# Mutating a nanobody against an Amphi-Trp domain protein

The target is an Amphi-Trp domain-containing protein from Chloroflexota.

Target sequence: MSQNKEPQHKYFNLKSQDLKTQLQNLENYISIASKEKIEIWIDSDQETFLAIAPLKAVTAKLKCSILEVEKGIWRIKLSSY

Starting nanobody, numbered sequentially along the chain: EVQLVESGGGLVQPGGSLRLSCAASGRTFSISIVGWFRQAPGKGRELVASIFWIGDITYYPDSVEGRFTISRDNAKRMVYLQMNSLRAEDTAVYYCAALVLGPSGDFEFYWGQGTQVTVSS

Predicted structure:
Amino acid sequence: MSQNKEPQHKYFNLKSQDLKTQLQNLENYISIASKEKIEIWIDSDQETFLAIAPLKAVTAKLKCSILEVEKGIWRIKLSSY
Amino acid sequence: EVQLVESGGGLVQPGGSLRLSCAASGRTFSISIVGWFRQAPGKGRELVASIFWIGDITYYPDSVEGRFTISRDNAKRMVYLQMNSLRAEDTAVYYCAALVLGPSGDFEFYWGQGTQVTVSS
């Protein structure tokens, strides 16, 4: 007997990292979300990240949502269809 | 410098439609990406549509997919959000926002003032 309906997501906190580093990490997170079929949660404090992430996700055929969870802190969720 | 001014908000019944407009002025040739956000009372801002200023790639979250359409008219320096099949949960202040490539090569992000959309019977 087994219970294998465990929620699966990975969390990455990018706050305080410079924009170039955050965008480089985004490429990795998109790859992980695509290949492993898990949800990725990313916290970012960079408004440029908010503009770029959803369009890169669409290009990689991923779902994406973006919500401000604290003032100036945004949570981006990437997932498979 | 880029300024963004939204218009077209108002009161509409459930199932109705509205078209929001975002007029851009200033260094508009440097605009890269435009998006629409919304904020319901007591909630954080939520991205509901994005488009490249040049090109055909658009983004929508599941909450509005199939109901909202973002478009642009670069000659008029306008971005639009067509909202169809509106629901009470679409009630929010809608903000236009733009990512702009600055003269030093750094990106700059600008917000408009917002326009109220109220969906109520």
């Amino acid at each position: 007997m087994s219970q294998n309906k465990e929620p699966q997501h990975k969390y990455f906190n990018l706050k305080s990292q410079d924009l170039k580093t955050q965008l480089q990490n985004l490429e990795n997170y998109i790859s992980i979300a695509s290949k492993e079929k898990i949800e990725i949660w990313i916290d970012s404090d960079q408004e440029t990240f908010l503009a770029i992430a959803p369009l890169k996700a669409v290009t990689a055929k991923l779902k994406c949502s973006i919500l401000e969870v604290e003032k100036g802190i945004w949570r981006i969720k990437l997932s498979s269809y | 410098e880029v300024q963004l001014v939204e218009s077209g908000g108002g009161l509409v019944q459930p199932g109705g439609s509205l078209r929001l407009s975002c007029a851009a002025s200033g260094r508009t040739f440097s605009i890269s990406i435009v998006g629409w956000f919304r904020q319901a009372p007591g909630k954080g801002r939520e991205l509901v549509a994005s488009i490249f200023w040049i090109g055909d790639i658009t983004y929508y979250p599941d909450s509005v997919e199939g109901r909202f359409t973002i478009s642009r008219d670069n000659a008029k320096r306008m971005v639009y959000l067509q909202m169809n099949s509106l629901r009470a949960e679409d009630t929010a202040v809608y903000y236009c926002a733009a990512l702009v490539l600055g003269p030093s090569g750094d990106f700059e992000f600008y917000w408009g003032q917002g326009t109220q959309v109220t969906v109520s019977s």

All structures and binding effects here are model predictions, and experiments might show something different.

## Round 1: Y59N, L99S and F109G

Three large binder side chains shrink. Y59 in CDR2 packs against target P54, V58 and C64 and hydrogen-bonds to the C64 backbone. In CDR3, L99 touches target T48, A51 and I52, and F109 touches E47.

Here the mutations sharply lower predicted binding, and the starting design remains the baseline. The variant has no reliable pose. Lost hydrophobic surface is a plausible cause, but we cannot single out one mutation.

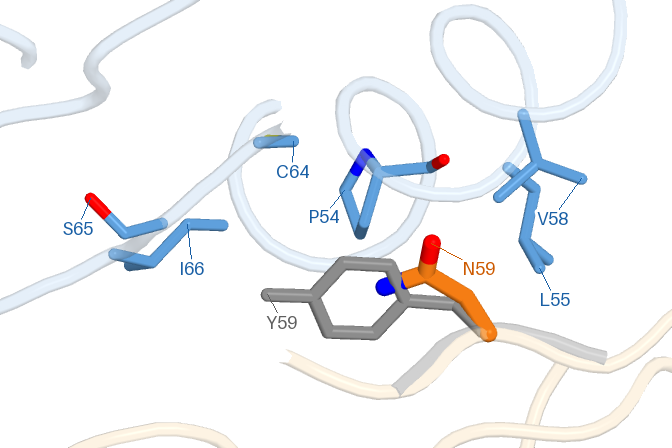
Y59N near target P54, V58 and C64, with the variant laid onto the earlier pose (old side chain gray, new orange, target blue). Here and below, any dashes link polar atoms that lie close in one sampled model; the text counts only contacts that most of the models share.

## Round 2: I33K

Binder I33, in CDR1, rests against target helix residues A51, I52 and L55.

With I33K, the modelled association seems to improve, and this becomes the baseline. K33 keeps the A51 contact and hydrogen-bonds to that residue's backbone. Lysine offers a greasy stem with a polar tip, which may compensate for the packing lost around L55.

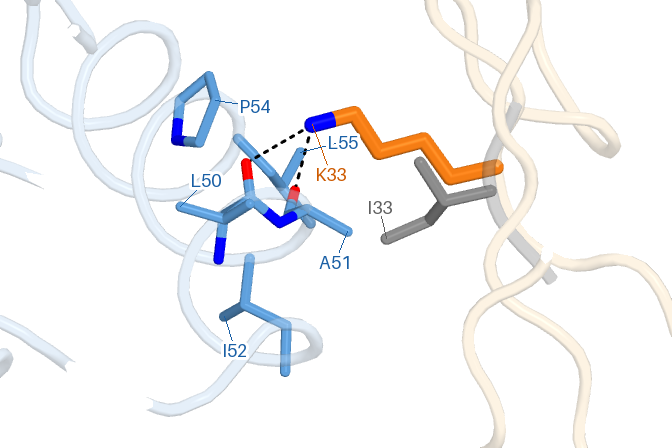
I33K near target A51, I52 and L55.

## Round 3: S50I, P103E, F107S and E108N

Binder S50, in CDR2, only grazes target P54. In CDR3, F107 leans on target T48, while P103 and E108 make no lasting contact.

With these mutations in place, the binder is predicted to outbind the baseline, and all four carry forward. I50 packs against target A51, P54 and L55, S107 hydrogen-bonds to T48, and binder F109 and W111 gain contact with target L50. E103 and N108 stay off the interface. Better coverage of the nonpolar helix face probably helps, though no mutation is isolated.

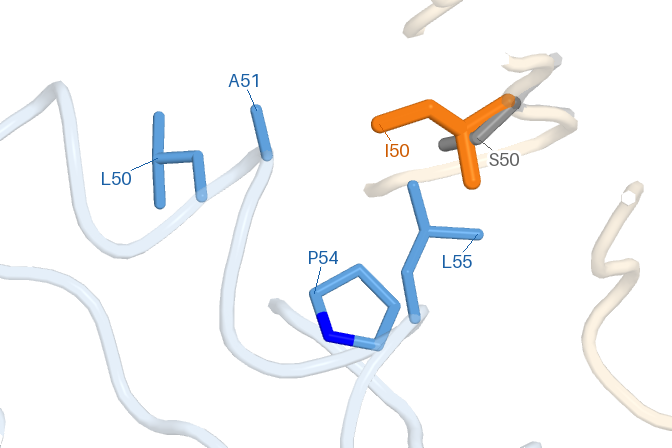
S50I near target A51, P54 and L55.

## Round 4: I50V, F52W, L99Q and S107F

Binder I50 covers target A51, P54 and L55, and its CDR2 neighbor F52 also touches L55. Binder L99 contacts T48 and A51, while S107 hydrogen-bonds to T48.

With this set, the predicted hold on the target loosens greatly, so the baseline stays. V50 loses steady contact, Q99 touches only A51, and W52 remains on L55. F107 trades the hydrogen bond for packing on target T48 and I52. That packing apparently cannot offset the combined losses.

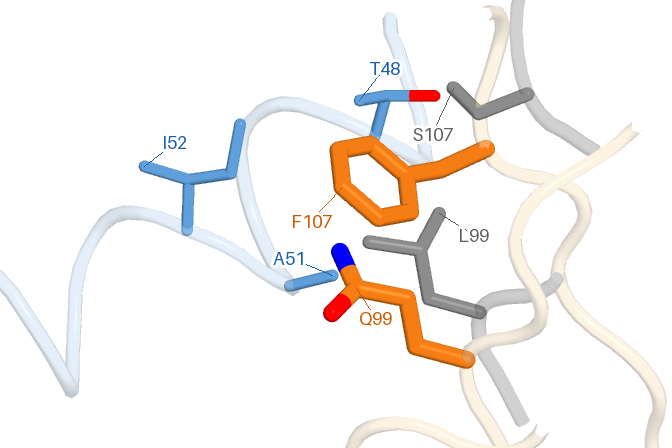
L99Q and S107F near target T48, A51 and I52.

## Round 5: Y59K

This time binder Y59, which lies against target P54, V58 and C64, changes alone.

Here Y59K lowers predicted binding drastically and is discarded. No dependable pose emerges. A charged, flexible side chain is probably a poor replacement for a ring on this nonpolar patch.

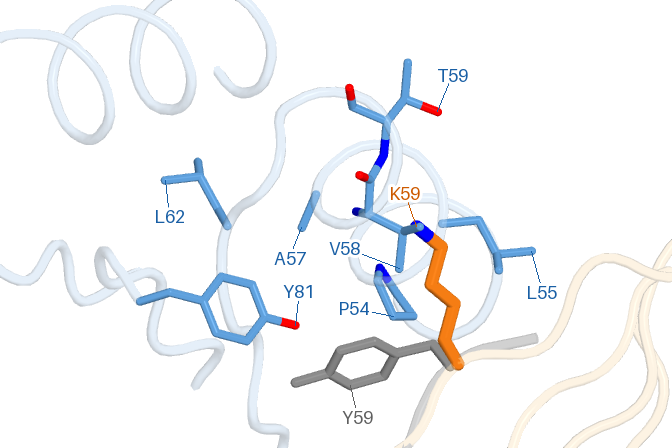
Y59K near target P54, V58 and L62, with the variant laid onto the earlier pose.

## Round 6: K33A, I50S, S107F and F109L

Binder K33 and I50 now share target A51 and L55, with I50 also reaching P54. S107 hydrogen-bonds to target T48, and F109 lies against E47 and L50.

With these mutations, the computed association seems to deteriorate severely, and none is kept. A33 and S50 all but leave the target, F107 packs on T48 without the hydrogen bond, and L109 retains only E47. Thinner coverage along the helix is a likely cause.

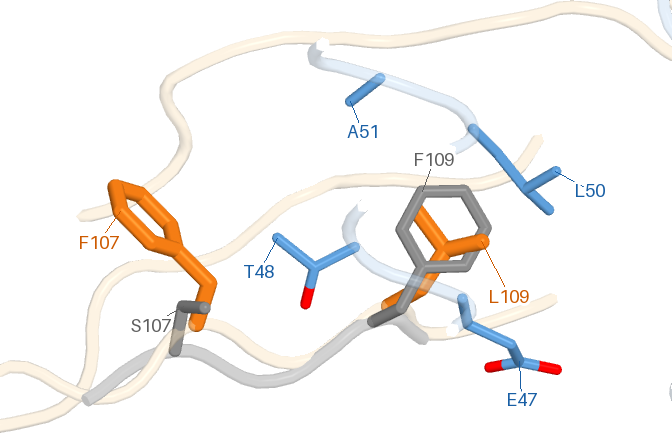
F109L and S107F near target E47, T48 and L50.

## Round 7: K33V, F52V and G102R

Binder K33 touches target A51 and L55, F52 touches L55, and G102 in CDR3 has no stable contact.

With the trio in place, the binder is expected to outbind the baseline, which it replaces. Both valines preserve their predecessors' contacts, and R102 stays off the target. Binder L99 regains target I52, although I50 loses A51 and Y59 loses P54. Compact side chains may seat the helix better, but the contacts give no clear explanation.

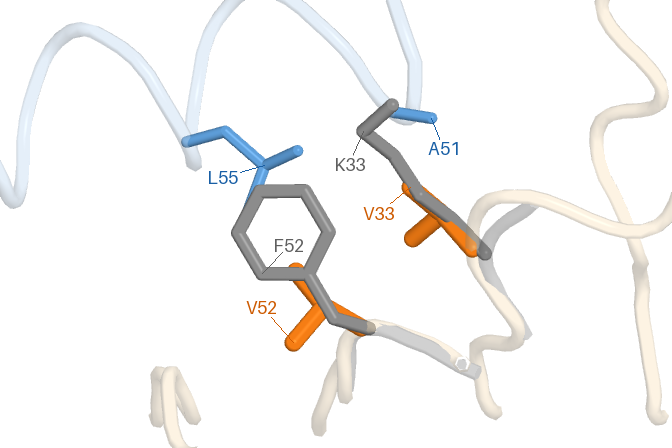
K33V and F52V near target A51 and L55.

## Round 8: L99Y

Binder L99 sits against target T48, A51 and I52.

With L99Y, the modelled hold is essentially unchanged, so leucine stays. Y99 keeps T48 and A51 but loses I52. The site seems to accept a ring without rewarding the extra bulk.

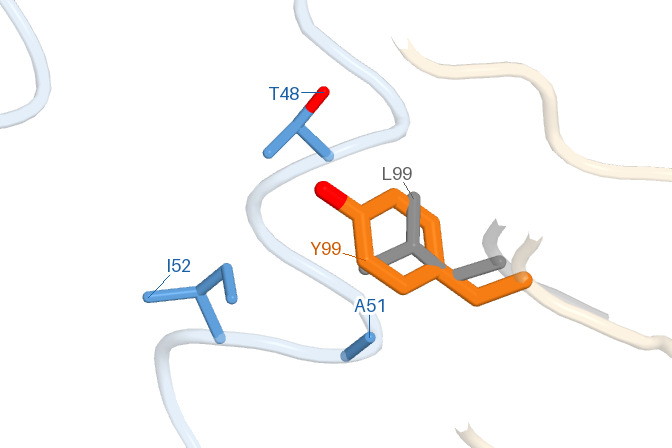
L99Y near target T48, A51 and I52.

## Round 9: I50L, T58Y and F109M

Binder I50 contacts target P54 and L55, T58 in CDR2 just brushes target V58, and F109 covers target E47 and L50.

Here the mutations keep predicted binding about steady, and the baseline stands. The binder's new L50 touches target A51 and L55, Y58 remains peripheral, and M109 keeps both of phenylalanine's partners. These swaps plausibly preserve enough nonpolar contact.

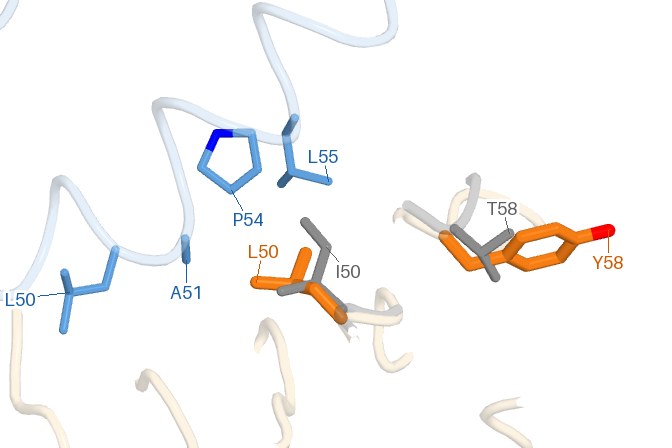
I50L and T58Y, with target A51, P54 and L55.

## Round 10: Y59W, L101E and F109W

Binder Y59 packs on target V58 and C64 and bonds to the C64 backbone. L101 in CDR3 skims target I52, and F109 meets E47 and L50.

With this set, the predicted association seems to hold, leaving the baseline in place. W59 adds target P54 but lacks the hydrogen bond, W109 adds A51 and a bond to the E47 backbone, and E101 makes no steady contact. Binder V33, L47 and I50 each lose a contact, perhaps cancelling the gains.

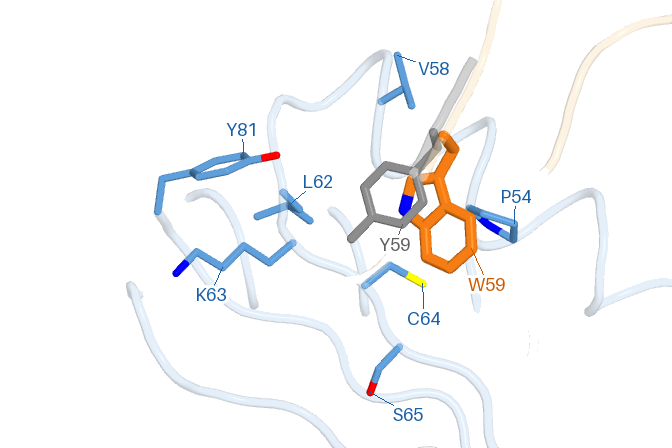
Y59W near target P54, V58 and C64.

## Round 11: F109L

Binder F109, on target E47 and L50, now changes alone.

With F109L in place, the binder is predicted to underperform the baseline by a wide margin, so phenylalanine stays. L109 touches the same residues, but binder L99 loses target I52 and W111 loses target L50. Branched leucine may support its neighbors less well than a ring or flexible methionine, though these losses hardly explain so large a drop.

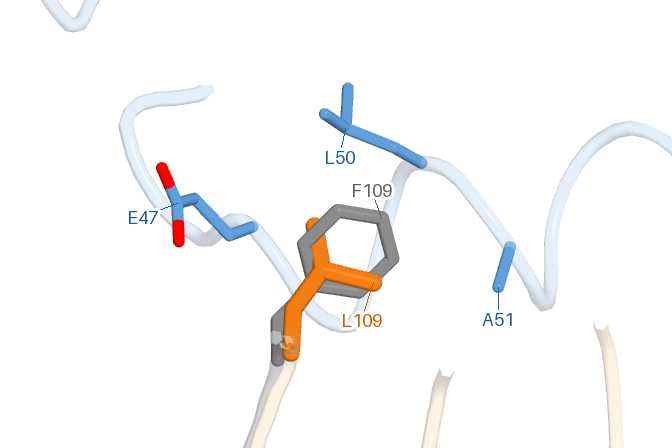
F109L near target E47, L50 and A51.

## Round 12: V33S

Binder V33 nestles against target A51 and L55.

With V33S, the computed hold loosens, and valine is retained. S33 scarcely reaches A51. Binder I50 shifts from target L55 to A51, and L99 loses target I52. Serine probably offers too little nonpolar surface compared with valine or lysine's stem.

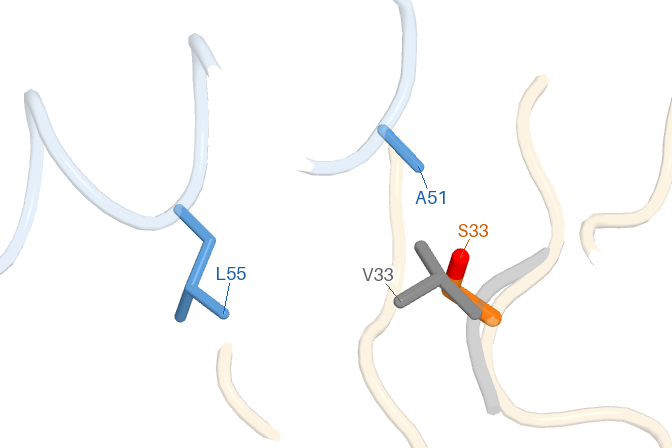
V33S near target A51 and L55.

## Round 13: V33Y, D56S, L99A and F109A

Binder V33 touches target A51 and L55, L99 spans T48, A51 and I52, and F109 covers E47 and L50. D56, in CDR2, has no regular partner.

Here the mutations lower predicted binding and are dropped. Y33 packs on target A51, P54 and L55 and bonds to the backbone of target L50, while S56 remains uninvolved. A99 keeps only A51, and A109 only E47, now with a backbone hydrogen bond. The lost CDR3 packing may outweigh the new bonds.

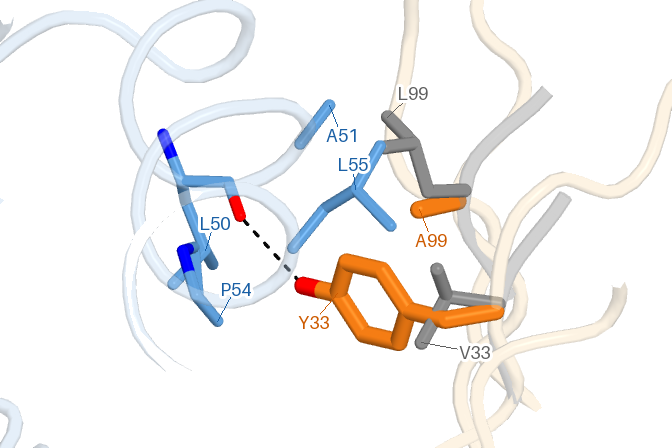
V33Y and L99A near target L50, A51, P54 and L55, with the old binder laid onto the new pose.

## Round 14: Y59L

Binder Y59 combines packing on target V58 and C64 with a hydrogen bond to the C64 backbone.

With Y59L, the modelled association seems to hold, and the baseline is kept. L59 preserves both packing contacts without the bond. Set beside lysine in round 5, this suggests that hydrophobic bulk matters more here than the hydroxyl or ring.

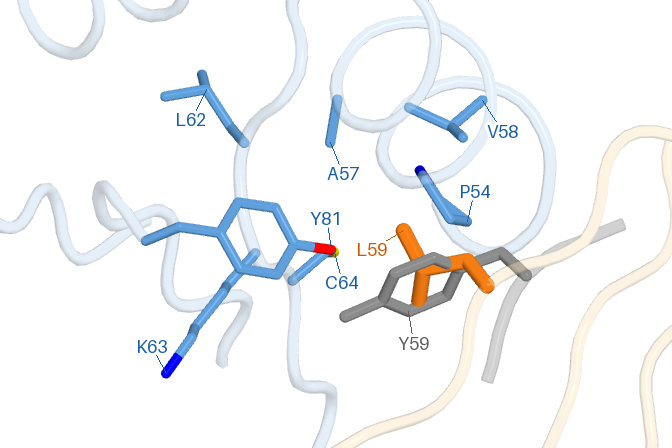
Y59L near target P54, V58 and C64.

## Round 15: V33R, I57L, Y59F and L99I

Binder V33 contacts target A51 and L55, and I57 in CDR2 contacts L55 and V58. Y59 meets target V58 and C64, while L99 spans T48, A51 and I52.

With these four in place, the binder is predicted roughly to match the baseline, which stays. R33 keeps valine's contacts and bonds to the A51 backbone, echoing lysine. F59 gains P54 but loses its hydrogen bond, L57 keeps only L55, and I99 only A51. Gains and losses may balance.

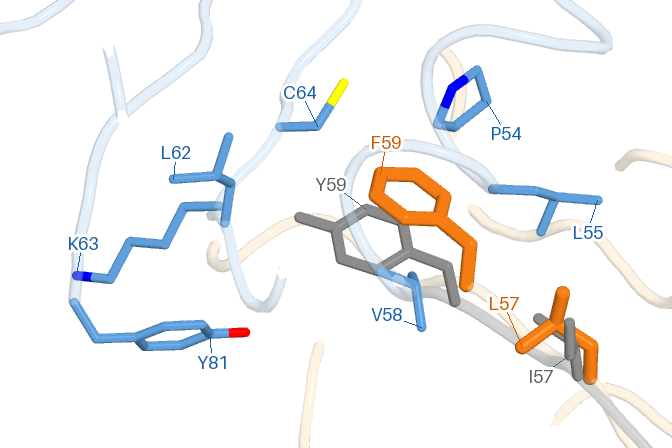
Y59F and I57L near target P54, L55, V58 and C64.

## Round 16: F109A

Binder F109 gives up the ring that lies against target E47 and L50.

With F109A, the predicted hold loosens, and the mutation is not kept. A109 touches only E47, and binder L99 moves from target T48 and I52 to target L50, perhaps filling the vacated space. Why alanine costs less than leucine is unclear from the contacts.

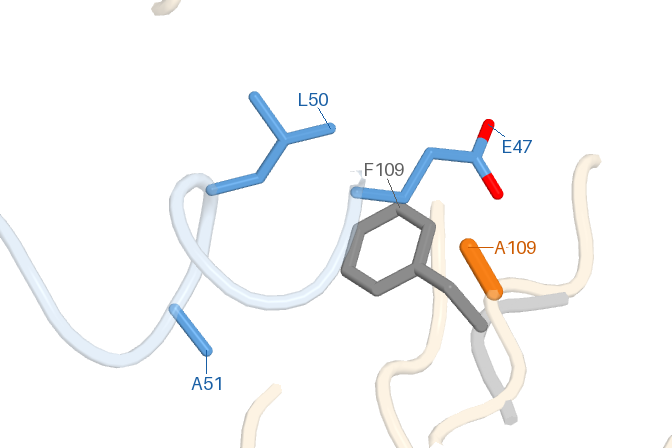
F109A near target E47, L50 and A51.

## What this target wants from a binder

The best design comes from round 7 and is predicted to bind far better than the start, with a confidently modelled interface. It carries I33V, S50I, F52V, G102R, P103E, F107S and E108N.

Final sequence: EVQLVESGGGLVQPGGSLRLSCAASGRTFSISVVGWFRQAPGKGRELVAIIVWIGDITYYPDSVEGRFTISRDNAKRMVYLQMNSLRAEDTAVYYCAALVLRESGDSNFYWGQGTQVTVSS

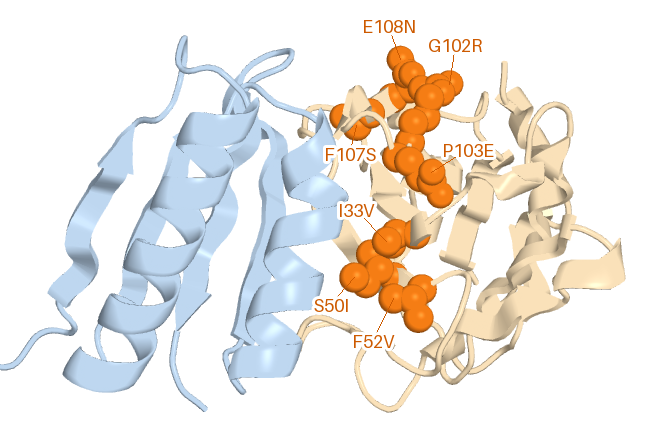
The final complex, with the target pale blue, the binder pale orange and side chains that differ from the start as orange spheres.

The predictions favor nonpolar coverage of the target's helical surface from E47 to V58. At binder 109, phenylalanine works, and methionine and tryptophan are tolerated alongside other mutations. Position 59 needs a sizable hydrophobe against target V58 and C64, with its hydrogen bond optional. Position 33 accepts valine or the long stems of lysine and arginine. The better designs have isoleucine or leucine at 50, a large hydrophobe at 99, and serine at 107 facing target T48, although that serine is never tested alone.

The unmutated framework supplies the rest. Binder R45 and L47 form backbone hydrogen bonds with target strand residues E68 and I66, while R45 and D62 make salt bridges to target E68 and K63. Binder F37 and W111 pack on target L50 and W74, and W111 also bonds to target E47.

The predictions argue against lysine at 59, serine at 33, and leucine or alanine at 109. Small or polar replacements at 50 and 99 also look risky, though that evidence comes from combined mutations.